Reshaping a minibinder against an RnlA/LsoA family protein

The surface that concerned us ran from the target's N-terminal tail across a group of helices, where nonpolar side chains lay among glutamates and glutamines. It belonged to the bacterial toxin RNase RnlA/LsoA DBD domain-containing protein from Candidatus Beckwithbacteria, and a 64-residue minibinder covered it with its first helix.

Here is the target: MESILTLDYLHSKLWFQALPSAQKELLQQSLFILEDVDLSNKTFYDYSFIIMPAAKAYEGFVKDLLLKLQLISQAQYEGRRFRVGKALNPQLAQKAPDGHEILYDDLAQVFRSEEMAAMLWQTWKLCRNRIFHYFVKDKQHITLPDAKKRLQQIVITMEEIAKALAEV

And here is the starting binder: MSKYTKKDELEIELFKLQIRLEVAERKVRNNGGKMSKAQREEIERLKEQIKEAEKELEEIEKAS

Computed backbone of the complex, before any changes:
Amino acid sequence: MESILTLDYLHSKLWFQALPSAQKELLQQSLFILEDVDLSNKTFYDYSFIIMPAAKAYEGFVKDLLLKLQLISQAQYEGRRFRVGKALNPQLAQKAPDGHEILYDDLAQVFRSEEMAAMLWQTWKLCRNRIFHYFVKDKQHITLPDAKKRLQQIVITMEEIAKALAEV
Amino acid sequence: MSKYTKKDELEIELFKLQIRLEVAERKVRNNGGKMSKAQREEIERLKEQIKEAEKELEEIEKAS
Repeated sequence: MESILTLDYLHSKLWFQALPSAQKELLQQSLFILEDVDLSNKTFYDYSFIIMPAAKAYEGFVKDLLLKLQLISQAQYEGRRFRVGKALNPQLAQKAPDGHEILYDDLAQVFRSEEMAAMLWQTWKLCRNRIFHYFVKDKQHITLPDAKKRLQQIVITMEEIAKALAEV
Repeated sequence: MSKYTKKDELEIELFKLQIRLEVAERKVRNNGGKMSKAQREEIERLKEQIKEAEKELEEIEKAS
């Protein structure tokens, strides 16, 4: 049996093999860093650096998904102004008159599953968005177990979305 | 091909339960906090399943 946080697991998966080169490299980099940290005698205050390459890969993955589903234009895909986190956020989707930048409900409709849209948002929020912000009243660090869990969440989300796409 | 470990299976299950709970709770919030009996029971069932999965994960982590 293999953990999902191993190169052997990832390399066995068709969804991983189909990723663009940069996304493969970034996801693998997070696993290499995790391995090095597990072997090290050093301890760190914050382990978000383990997640960061995978979170960057995840952003690219979501942009690719939105383009494939025709929910964003090629110009939006290639541009520097499109905000993936804003697009995924259900709090913003409730009253959007035009809906172009707020895509949570569109994703739920395309997948015929609000759970898929919520999965995309929760992974973005906890594993991409939260690691870059300093909220004065929050804990400012991510433990090693937390970093492993968030990395696992990215992998699970990518795999579940790939499965769901096969059924569209 | 590859198989999930028992720990991985529980982590996946827990993640999916948390997603279902978030979706259920969001529907209640979007309805001004109004909750049918069926929605209340669903939310409580999901919370119990999450608690059980978390406990089982703790036991696996202690045994490792």

All structures and outcomes were computed rather than measured, with each effect resting on a model's assessment of the predicted interface. Every mutation was in the binder, and each variant was built on and compared with the best design so far, which we will call the baseline.

1. We began with R20N. The binder's R20, midway along the first helix, formed a salt bridge with the target's E115. Carrying R20N, the binder was about unchanged in predicted binding, so the baseline stood. The short, neutral asparagine hardly reached E115, which suggested that the salt bridge had been worth little.

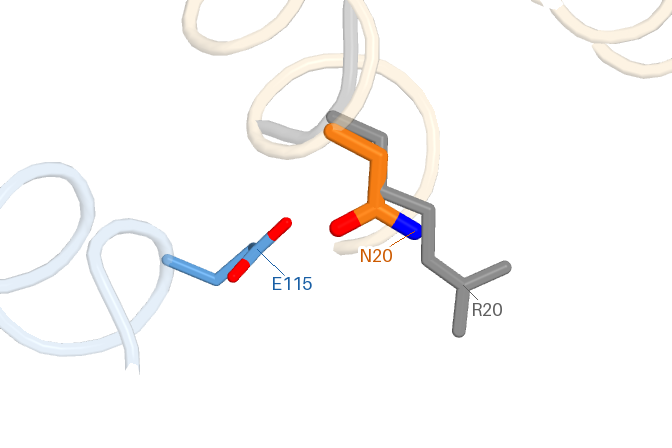
R20N beside the target's E115, with the old side chain in gray, the new one in orange and the target residue in blue. In every panel, a dashed line is a polar contact in that particular model; a bond that most other predictions lack is treated as absent in the text.

2. Next came I12L with I19R. I12 rested on the target's I156, while I19 sat among its E115, A118, M119 and Q122. For this pair, predicted binding went down sharply, and neither mutation was kept. The binder could no longer be placed reliably, leaving no contacts to inspect. A long, charged arginine in a partly nonpolar site was a plausible cause, but the leucine could not be excluded.

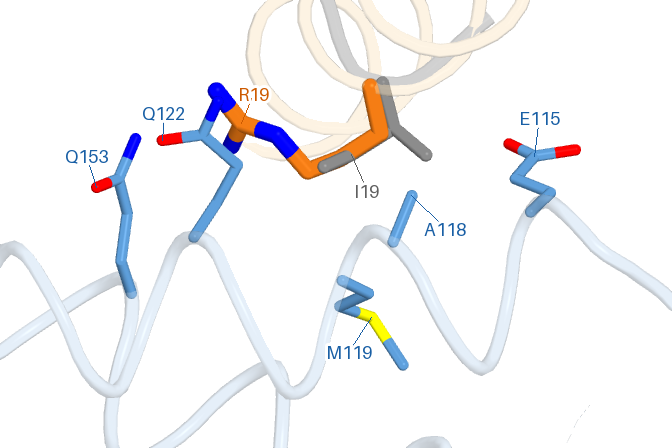
I19R among the target's E115, A118, M119, Q122 and Q153.

3. R20H again replaced the arginine paired with the target's E115. In silico, affinity was essentially unaltered, and we kept the baseline. Histidine lay against E115 and hydrogen bonded to it. Position 20 appeared to tolerate quite different polar side chains.

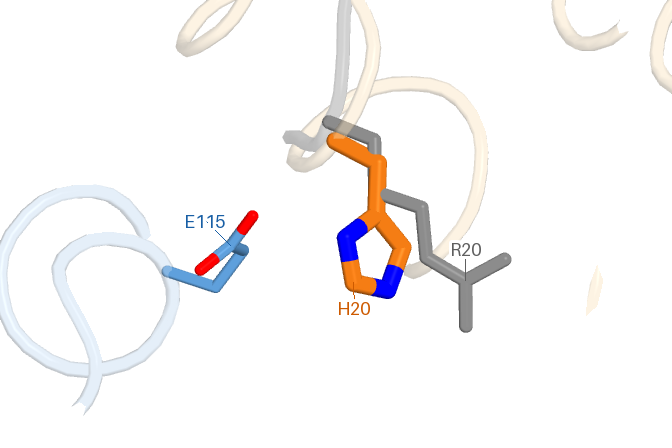
R20H beside the target's E115.

4. This variant combined D8E and R20K. D8 touched the target's I4 and hydrogen bonded to its Q152, and R20 had its bridge to E115. With both mutations made, the binder was predicted to bind better, and it became the baseline. E8 lay along the target's E2, S3 and I4, hydrogen bonding to the S3 side chain and the backbone of S3 and I4, while K20 simply leaned on E115. Glutamate's extra carbon probably brought its carboxylate within reach of the tail's backbone amides, although neither mutation was tested alone.

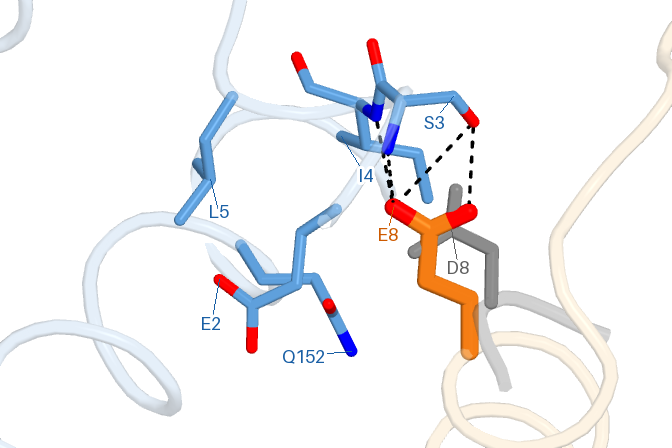
D8E with the target's E2, S3, I4, L5 and Q152.

5. Now consider E9R with E22F. E9 had no consistent partner, and E22 only grazed the target's Q122. When we introduced both, what we saw was tighter predicted binding, and both were carried forward. F22 settled against the target's P90 and A118, while R9 still lacked a partner. Elsewhere, the binder's T5 met the target's M1 and R26 gained a salt bridge to its D105, though E8 lost part of its hold on the tail. Covering a nonpolar patch with an aromatic ring seemed the likeliest benefit, but R9 might have contributed.

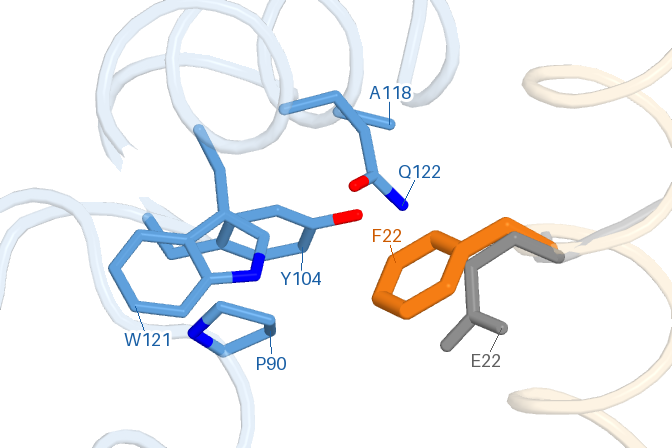
E22F with the target's P90, Y104, A118, W121 and Q122.

6. R26T changed an arginine that lay against the target's P90 and Y104, hydrogen bonded to the P90 backbone, and formed salt bridges with D105 and E114. Carrying R26T, the binder was impaired in predicted binding, so R26 stayed. Threonine managed only a glancing contact with E114. It presumably lacked both the reach and the charge to join the target's loop to those acidic side chains.

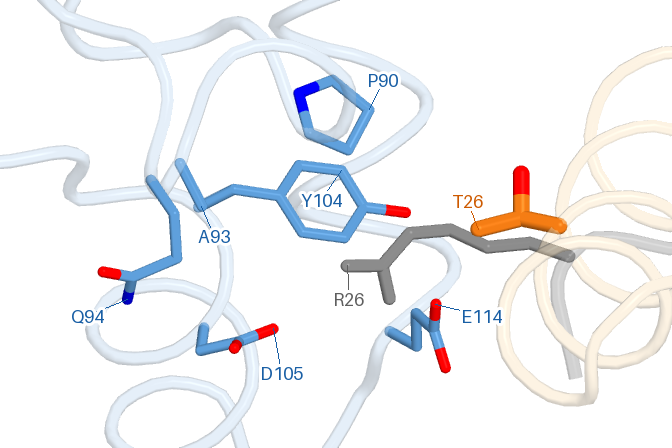
R26T with the target's P90, Y104, D105 and E114.

7. E8Q and E11R came together. E8 hydrogen bonded to the target's S3 and the backbone of I4, while E11 lay against its K149 and hydrogen bonded to Q152. Here computed binding fell a long way, and the baseline stood. Q8 kept the S3 bond but lost the backbone bond, and R11 touched Q152 without a hydrogen bond. A neutral amide may have held the tail less well, and arginine may have been repelled by K149; this variant could not separate the two effects.

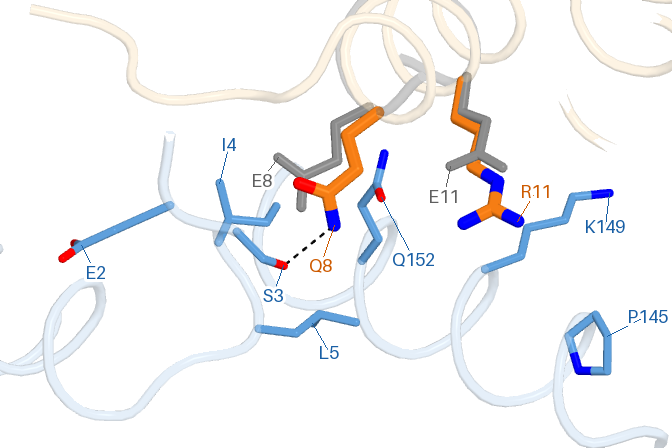
E8Q and E11R with the target's S3, I4, K149 and Q152.

8. N30L sat at the far end of the first helix, where N30 had no lasting target contact in the baseline. In silico, the mutation left affinity about where it was, and it was not kept. Leucine did reach the target's Q94, but a contact with a polar residue at the rim apparently added little.

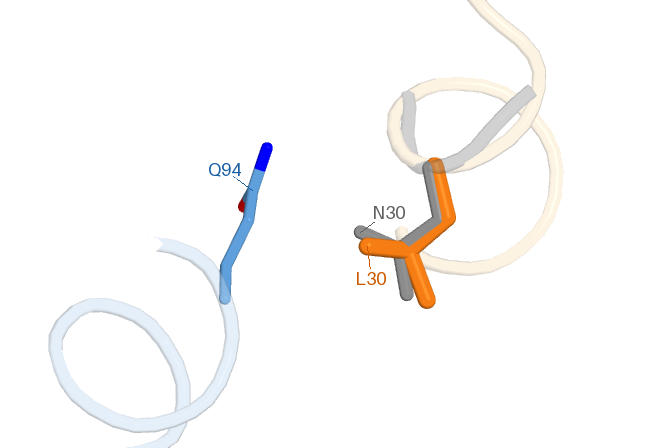
N30L beside the target's Q94.

9. K20R and F22E restored two starting residues. K20 had rested on the target's E115, and F22 on its P90 and A118. With these reversions made, the binder was expected to bind worse, and they were dropped. R20 regained the salt bridge with E115, while E22 left the nonpolar patch and merely brushed Q122. Given the earlier tolerance at position 20, losing the ring was the more likely cause.

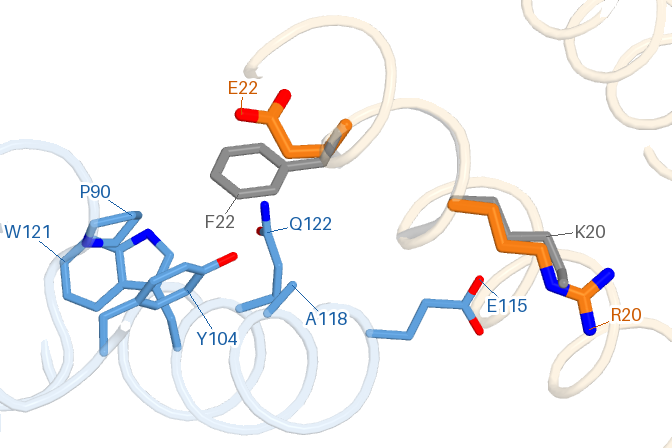
F22E and K20R with the target's P90, E115, A118 and Q122.

10. Then came I19V with R26F. I19 contacted the target's E115, A118, M119 and Q122, and R26 linked its P90, Y104, D105 and E114. On introducing the pair, we saw looser binding in the model, and the baseline held. The smaller valine lost Q122 but kept the other neighbors. F26 lay on the target's P90 and Q91 without the arginine's salt bridges or backbone bond. Bulk seemed a poor substitute for those polar links, though the valine might also have cost something.

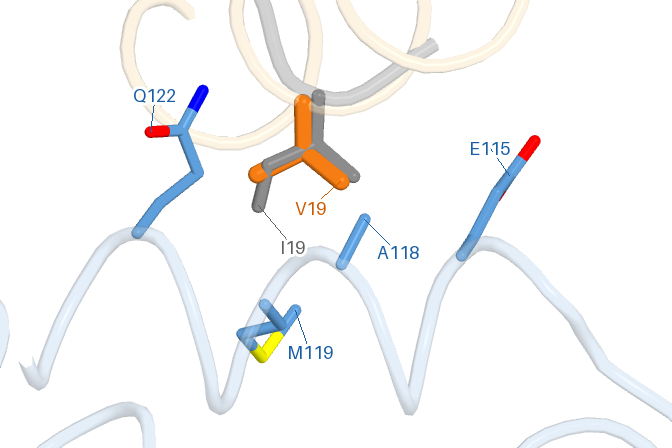
I19V among the target's E115, A118, M119 and Q122.

11. T5V exchanged a hydroxyl for a methyl near the binder's N terminus, where T5 touched the target's M1. Carrying T5V, the binder was improved in predicted binding and became the baseline. V5 stayed on M1 and the binder's R9 joined it, while Y4 left the target's I4 and Y9, and F15 left its Q122. The gain belonged to this single mutation, probably because a fully nonpolar side chain suited methionine better.

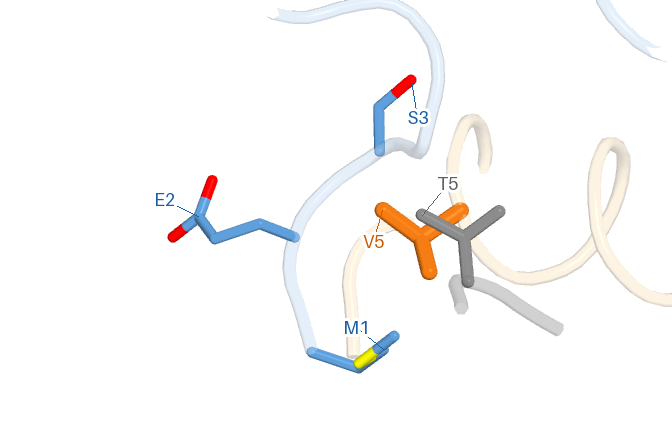
T5V with the target's M1, E2 and S3.

12. K27R replaced a lysine that only just reached the target's E114. For this mutation, predicted binding stayed roughly put, and so did the baseline. R27 formed a salt bridge with E114, while the binder's V5 and R9 lost contact with M1. The new bridge may have added little because R26 already engaged the same glutamate.

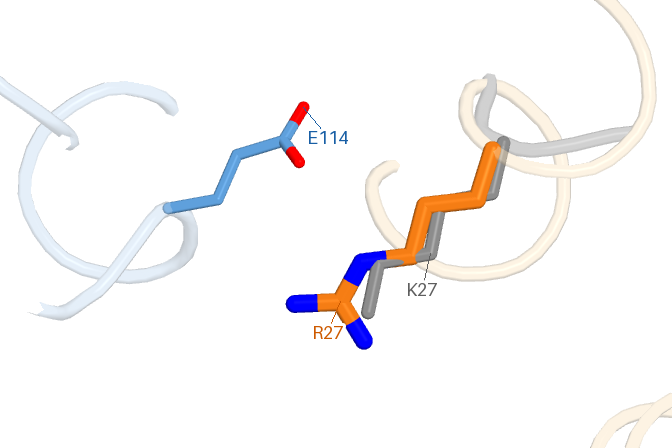
K27R beside the target's E114.

13. E8Y and R9Y placed two tyrosines side by side. E8 had held the target's S3 and I4 backbone and touched Q152, and R9 had rested on its M1. In silico, the pair lowered affinity greatly, and it was discarded. Y8 touched I4 but made none of the hydrogen bonds, the binder's Y9 found no stable partner, and V5 came off M1. Farther along, K20 lost a salt bridge it had by then formed with E115, and F22 gained contacts with the target's Y104 and W121. Losing the grip on the tail was the likely problem, and either tyrosine could have contributed.

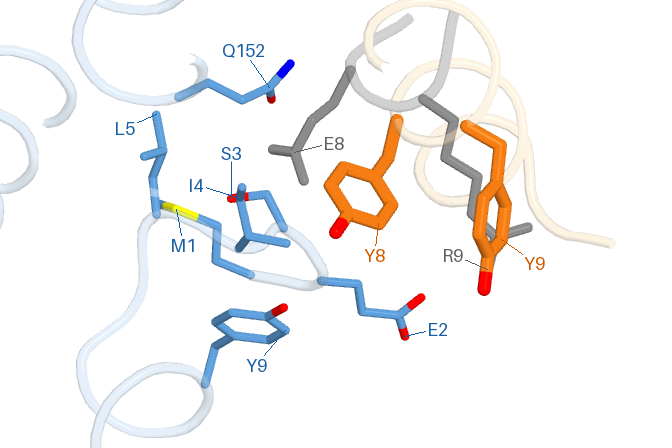
E8Y and R9Y with the target's M1, S3, I4 and Q152.

14. K27R returned, now with E56Q. K27 skimmed the target's E114, and E56, on the binder's second helix, had no regular target contact. With both made, the binder was predicted to bind about equally well, and neither was adopted. R27 again bridged to E114, and Q56 stayed off the interface. The M1 contacts survived this time, which strengthened the inference that the bridge itself offered little.

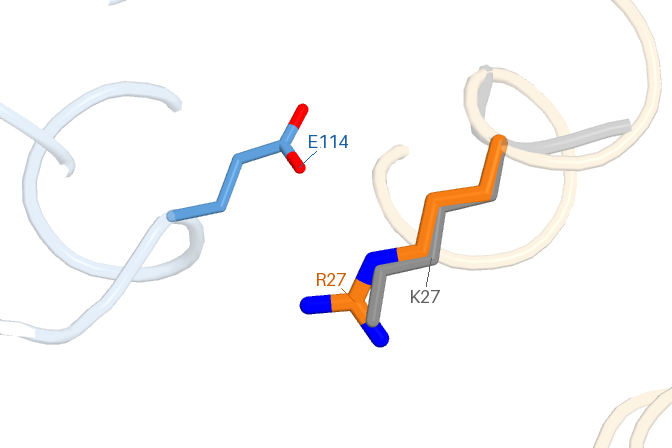
K27R, from the variant with E56Q, beside the target's E114.

15. E44D shortened a second-helix glutamate that had no consistent contact with the target. When we introduced it, what we saw was essentially steady predicted binding, and the baseline remained. D44 found no partner either, so keeping the same charge away from the interface presumably disturbed little.

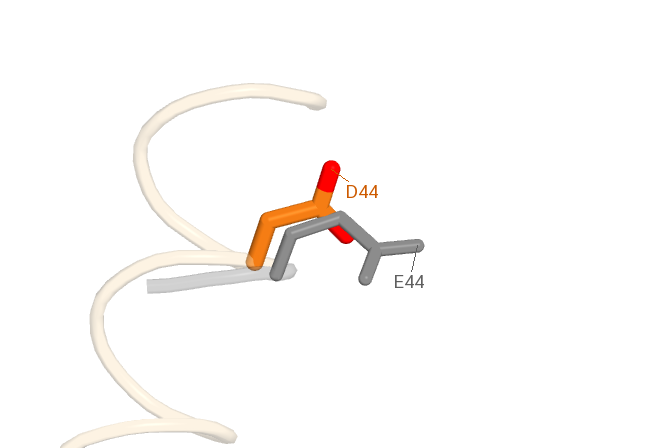
E44D, with no target residue close enough to be drawn.

16. Y4E was paired with K27R. Y4 no longer had a settled target contact, and K27 lay at the edge of the target's E114. Carrying both, the binder was about unchanged in predicted binding, and we retained the baseline. E4 made no lasting contact, and R27 once more paired with E114. The tyrosine seemed dispensable in this background.

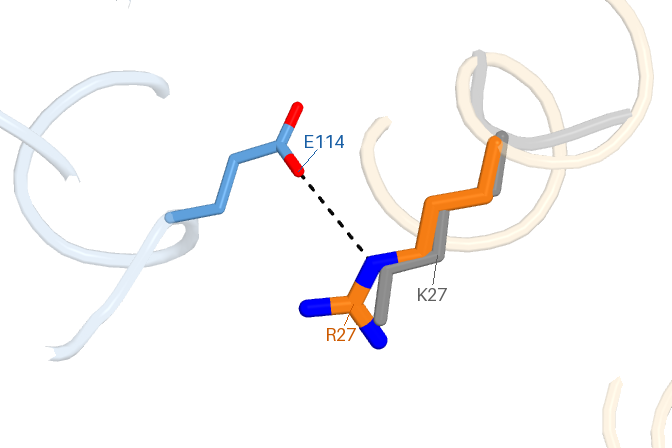
K27R, from the variant with Y4E, beside the target's E114.

The best design overall was therefore variant 11, which carried T5V, D8E, E9R, R20K and E22F. It was predicted to bind far better than the starting binder, with a confidently modelled interface.

Here is its sequence: MSKYVKKERLEIELFKLQIKLFVAERKVRNNGGKMSKAQREEIERLKEQIKEAEKELEEIEKAS

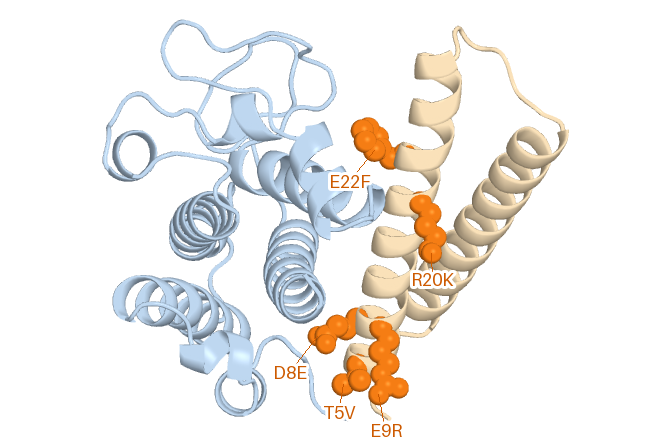
The final complex, with the target in pale blue, the binder in pale orange and the side chains that differ from the start as orange spheres.

So what did this target want? At its N-terminal tail, the predictions favored a small nonpolar residue at binder position 5, against M1, and a glutamate at position 8, reaching S3 and the I4 backbone. In the middle, the favored design kept E11 beside the target's K149 and Q152, and laid the hydrophobic I12, F15 and I19 over its I156, M119 and A118, although none of those binder positions was tested alone. Toward the far end, the predictions favored an aromatic ring at position 22, over the target's P90 and A118, and an arginine at position 26, linking the P90 backbone, D105 and E114.

The predictions argued against replacing that arginine with threonine. With the caution due to paired mutations, they also argued against swapping E8 for a neutral or bulky residue, putting positive charge at position 11 or 19, returning an acid to position 22, or placing a ring at position 26. The changes tried at binder positions 4, 20, 27, 30, 44 and 56 appeared to matter little, so the predictions favored preserving the tail's hydrogen bonds, the hydrophobic stripe and the R26 network over adding contacts at the rim.